# Designing a nanobody against a Blautia helix-turn-helix protein

The binder covers a largely helical surface of a helix-turn-helix domain-containing protein from Blautia. Aromatic and aliphatic side chains make up much of this patch, with two lysines and an aspartate alongside.

Target sequence: MAKYKAQITEMDIEIIKKMAANDMNVTQTALGLNYHRNTVVYHLEKIERITGHNPYSFYGLVELISKFG

Starting nanobody: QVQLVESGGGLVQAGGSLKVSCAASGRTVSDLLLAWFRQAPGKEREFVSGIFGNGRTEYADSVKGRFTISRDNTKNTVSLQMDSLKPEDTAVYYCAAIDPGARLGGGYVARLYWGQGTQVTVSS

All structures here are computed, and the binding outcomes are judged from those models rather than measured. Residues are numbered sequentially along each chain, without an antibody numbering scheme. Mutations always refer to the binder, and each variant is compared with the parent sequence, the best design so far.

1. The I98M+Y108S variant is predicted to bind more weakly than the parent sequence. In CDR3, I98 packs against target L61 and V62, while Y108 only grazes target K17. Flexible methionine may fit that hydrophobic surface less well than branched isoleucine, but the variant has no reliable pose to confirm this.

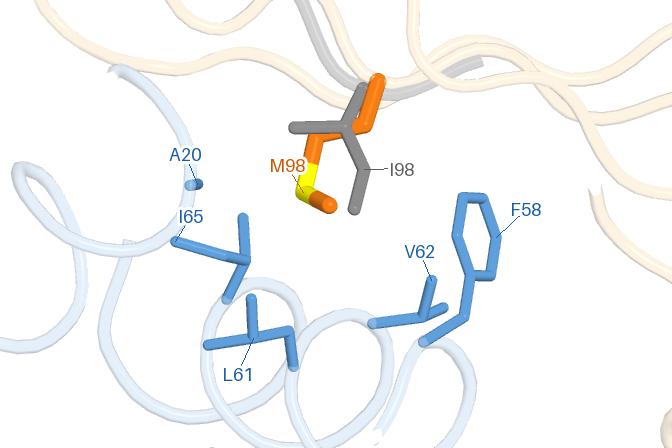
I98M near target F58, L61 and V62, with the old side chain gray, the new one orange and target residues blue. Each close-up shows one of several predicted models, with close polar atoms joined by dashes; some don't hold up in repeat predictions, and the text doesn't count them.

2. Introduced into the binder, G53D+R111A gives a lower predicted affinity. The backbone of G53 in CDR2 hydrogen-bonds to target D23, and R111 in CDR3 just brushes target I65. The new pose is uncertain, though placing one carboxylate beside another plausibly causes repulsion.

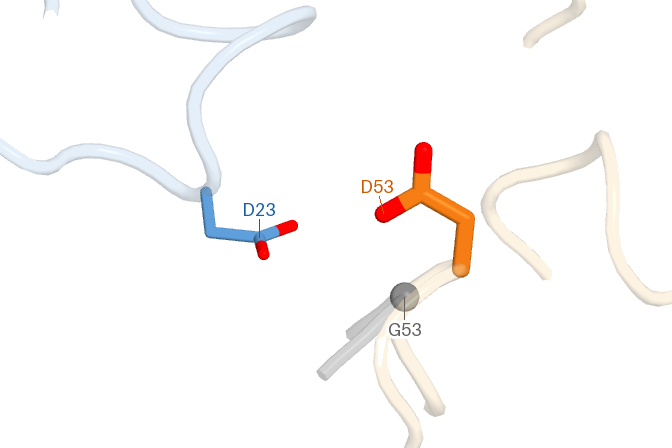
G53D beside target D23.

3. Consider E58H+A110L, which tends to worsen modelled binding greatly. Binder E58, in CDR2, hydrogen-bonds to the backbone of target F58, and A110 in CDR3 rests against target K17 and I65. Histidine might lose the bond or leucine might crowd its site; with two mutations and no trustworthy pose, we cannot tell.

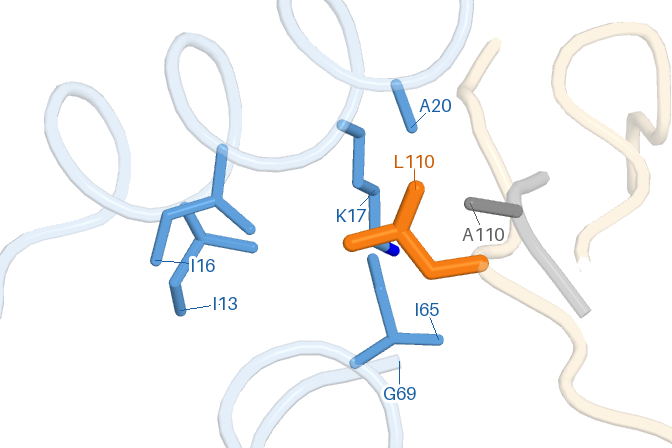
A110L, laid onto the parent's pose, near target K17, A20 and I65.

4. Our computational screen predicts that L34V+E58Y weakens binding. L34 in CDR1 hardly reaches target F58, whereas binder E58 bonds to its backbone. No clear pose emerges, but a tyrosine ring is probably a poor substitute for the carboxylate.

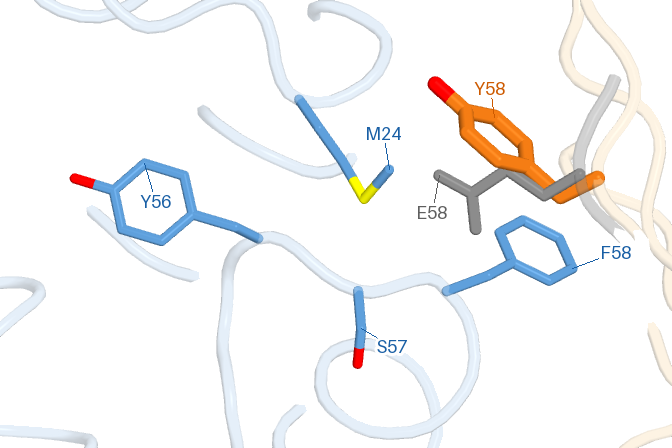
E58Y near target Y56, S57 and F58.

5. The L34M+P100F variant looks like a worse binder than the parent sequence in the models. L34 is peripheral, but P100 in CDR3 lies against target A20 and A21. Phenylalanine adds bulk and removes proline's restraint on the loop. Either could matter, although the new contacts are unresolved.

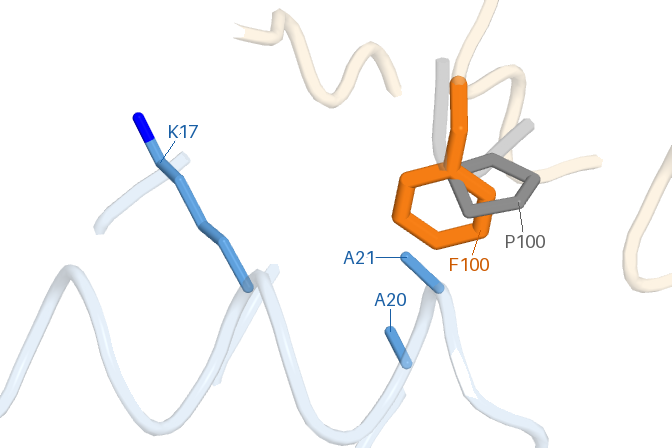
P100F near target K17, A20 and A21.

6. The N54K+A110E variant is expected to show weaker binding than the parent sequence. N54 in CDR2 packs against target D23 and hydrogen-bonds to it through the backbone. Both new charges seem complementary, lysine near target D23 and glutamate near target K17, yet no dependable pose results. One possible cost is burying glutamate against hydrophobic target I65.

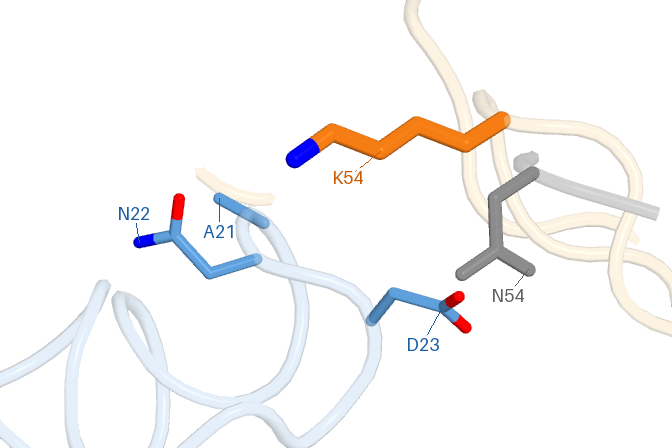
N54K near target A21, N22 and D23.

7. With E58F+L112I, predicted affinity is compromised. Phenylalanine has no side-chain group to replace the hydrogen bond from binder E58. Isoleucine moves the branch point of L112, a CDR3 residue nestled against target V62 and S66. The pose is doubtful, and either change could be responsible.

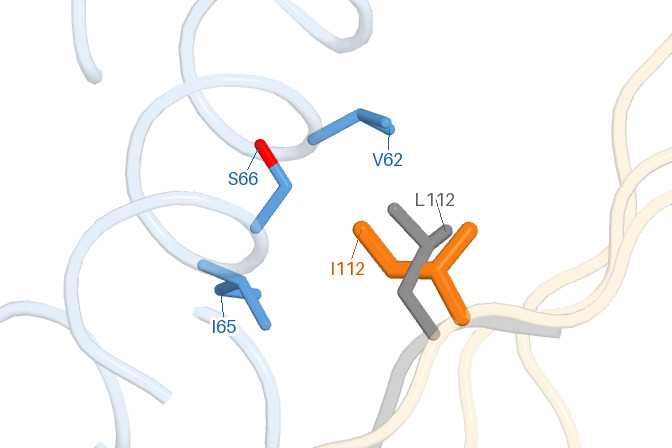
L112I near target V62, I65 and S66.

8. Take N54S+L112G, which tends to reduce computed binding. Serine could in principle keep the backbone bond that N54 makes to target D23, but glycine removes the whole side chain covering target V62 and S66. That loss is a reasonable suspect, though the model cannot place this variant with confidence.

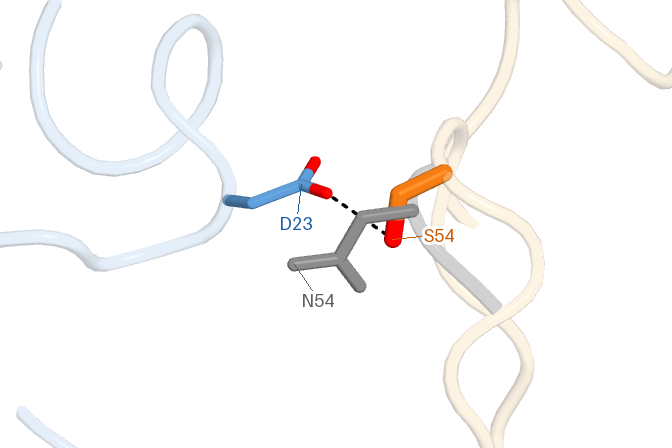
N54S beside target D23.

9. In the screen, G50L+L104P is predicted to weaken binding. G50 in CDR2 makes only glancing contact with target F58, as L104 in CDR3 does with target K18. These faint contacts explain little, and the new pose is unsettled. Leucine may lack room, or proline may distort the loop.

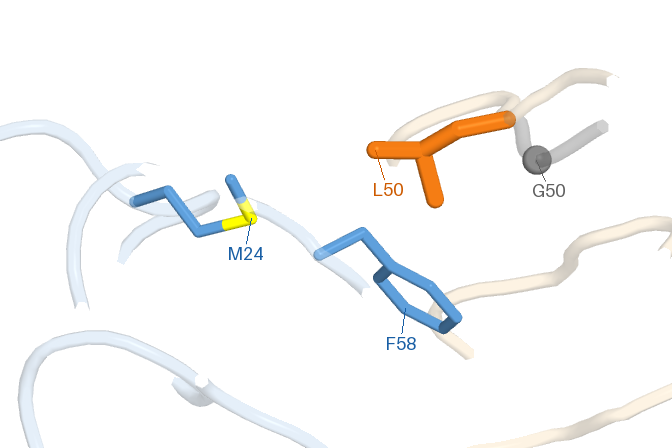
G50L near target M24 and F58.

10. The L33W+G105W variant looks, by prediction, like a far worse binder than the parent sequence. L33 in CDR1 packs against target A20 and F58, while G105 in CDR3 skims target K18. Two large indole rings may be hard to accommodate, but there is no convincing pose in which to check.

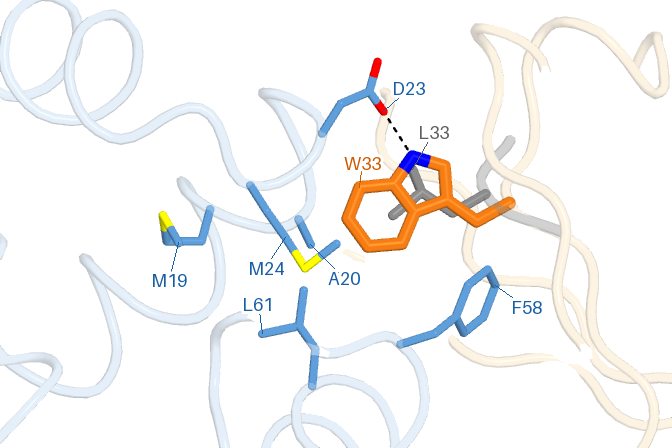
L33W near target A20, M24, F58 and L61.

11. The R56E+I98V variant is expected to bind less well than the parent sequence. R56 in CDR2 hydrogen-bonds to the backbone of target D23; glutamate cannot donate that bond and brings a like charge near the aspartate. Valine also shortens the side chain meeting target L61 and V62. Both explanations are tentative, as is the pose.

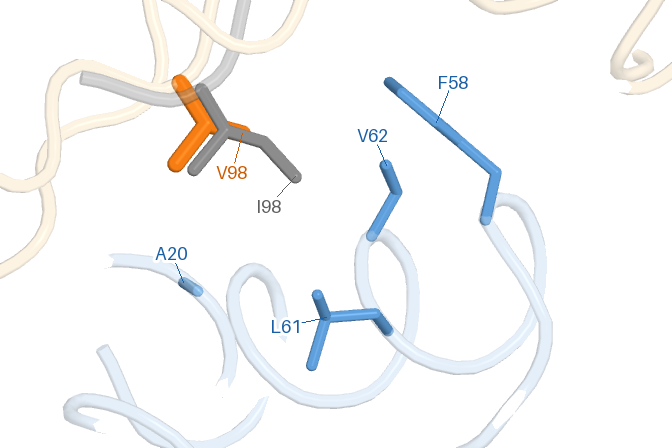
I98V near target F58, L61 and V62.

12. Introducing F52Y+A110V improves the predicted affinity. In CDR2, Y52 keeps phenylalanine's contacts with target D23, M24 and F58 while adding a hydroxyl. V110 still meets target K17 and I65, perhaps filling the space better than alanine. Binder E58 also gains packing against target F58. The credit cannot be divided, and both mutations enter the parent sequence.

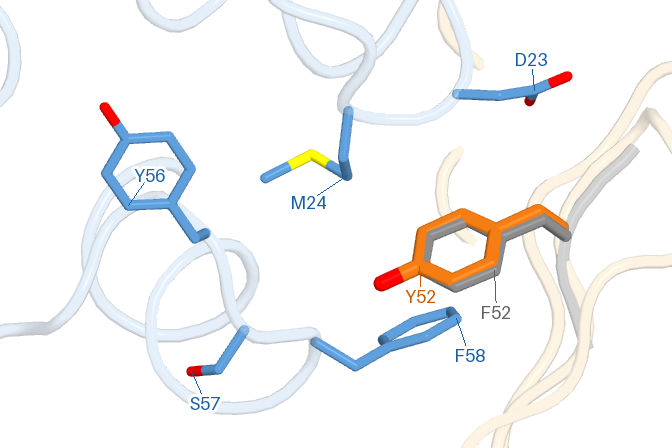
F52Y near target D23, M24 and F58.

13. Consider G53R+R111A, which tends to improve modelled binding. R53 keeps the backbone bond to target D23 and adds a salt bridge with it, while also packing against target A21 and hydrogen-bonding to its backbone. Position 111 has no steady contact before or after. Variant 2 also carried R111A, so the contrast points to the residue at 53, although the parents differ. Both mutations are carried forward.

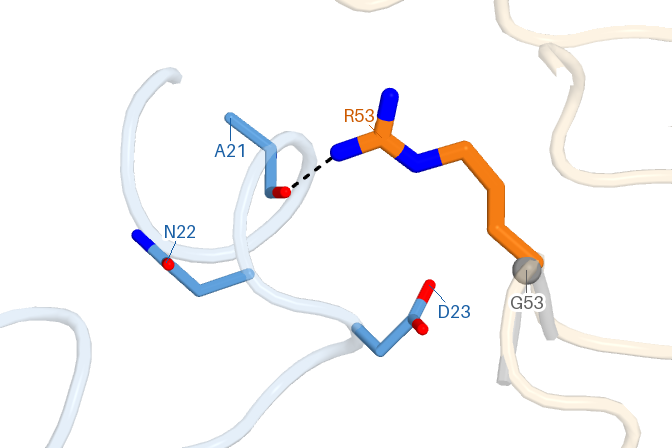
G53R near target A21, N22 and D23.

14. Our screen predicts that I51R+N54G strengthens binding. Position 51 in CDR2 scarcely contacts target F58 with either side chain. G54 gives up asparagine's packing against target D23 but retains the backbone bond. The contacts do not explain the gain; glycine may ease the turn, or arginine may add attraction to the aspartate. Both join the parent sequence.

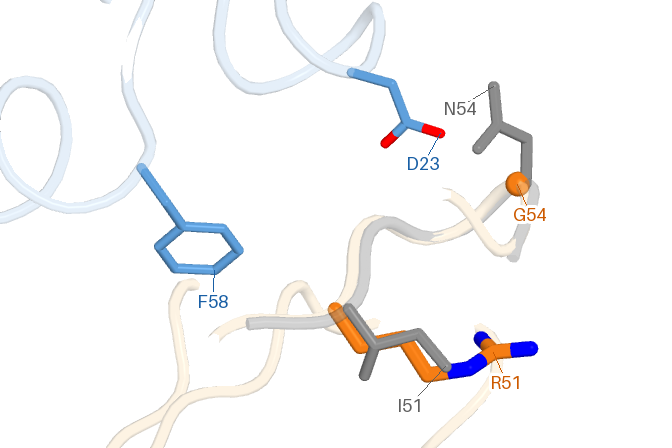
N54G and I51R with target D23 and F58.

15. The L33K+L112F variant looks much worse than the parent sequence in predicted binding. L33 packs against target F58, and L112 against target V62 and S66. Lysine brings charge to a hydrophobic contact, and phenylalanine is bulkier than the leucine it replaces. Either may be disruptive, and the pose is unreliable.

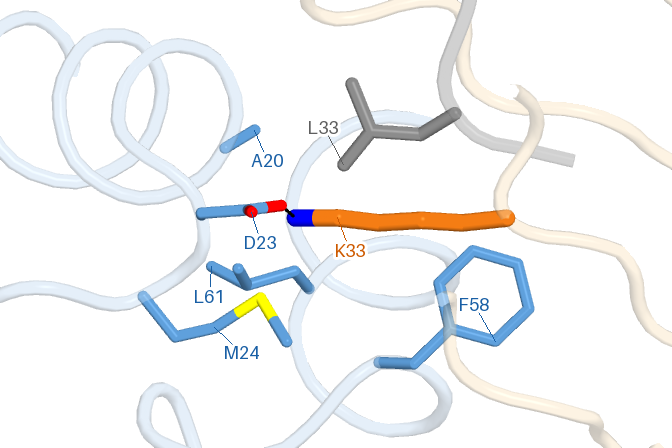
L33K near target A20, M24, F58 and L61.

16. The L33M+G50A variant is predicted to show far weaker binding than the parent sequence. Yet M33 reaches target A20, M24 and L61 as well as F58. Binder A50, F37 and I98 all gain packing against target F58, and R53 forms a salt bridge with target D23 that this parent lacks. Only binder E58 loses its packing against target F58. The contacts do not account for so large a drop, and a broader footprint need not mean a better fit.

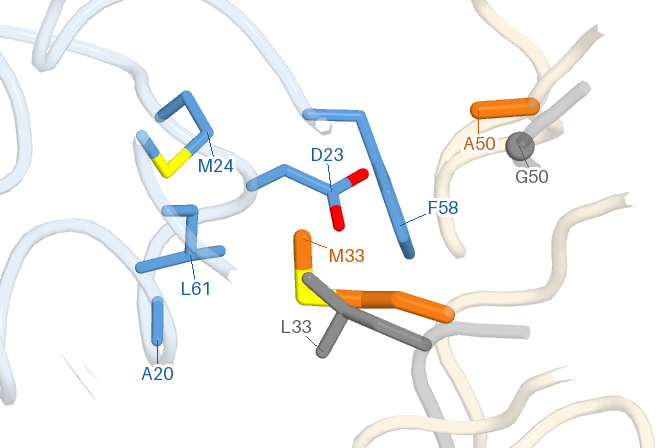
L33M and G50A near target A20, M24, F58 and L61.

The best design is variant 14, carrying I51R+F52Y+G53R+N54G+A110V+R111A. It is predicted to bind far better than the starting nanobody, with a confidently modelled interface.

Final nanobody: QVQLVESGGGLVQAGGSLKVSCAASGRTVSDLLLAWFRQAPGKEREFVSGRYRGGRTEYADSVKGRFTISRDNTKNTVSLQMDSLKPEDTAVYYCAAIDPGARLGGGYVVALYWGQGTQVTVSS

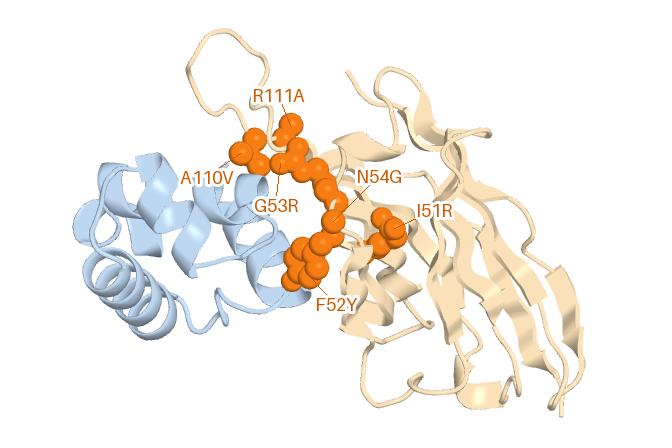
The final complex, with the target pale blue, the binder pale orange and side chains that differ from the start as orange spheres.

The predictions favor a close hydrophobic fit around target F58, Y59, L61 and V62, supplied by binder L33, A35, Y52 and I98 together with framework F37, F47 and W114. In CDR3, compact nonpolar side chains suit the neighboring surface: P100 on target A20 and A21, V110 on target K17 and I65, and L112 on target V62 and S66. Binder Y108 adds packing and a hydrogen bond to target K18.

Around target D23, the models favor arginines at binder positions 53 and 56, with glycine at 54. In the final model these act through hydrogen bonds involving backbone atoms, so the R53 salt bridge seems less dependable. Binder Y52 and E58 both hydrogen-bond to the backbone of target F58.

The predictions argue against acidic side chains near target D23, rings at binder position 58, and leucine or glutamate at 110. Every variant replacing binder L33 fares much worse, and those altering G50, I98, P100 or L112 also lose ground. Because all mutations come in pairs, these preferences for individual positions remain inferences.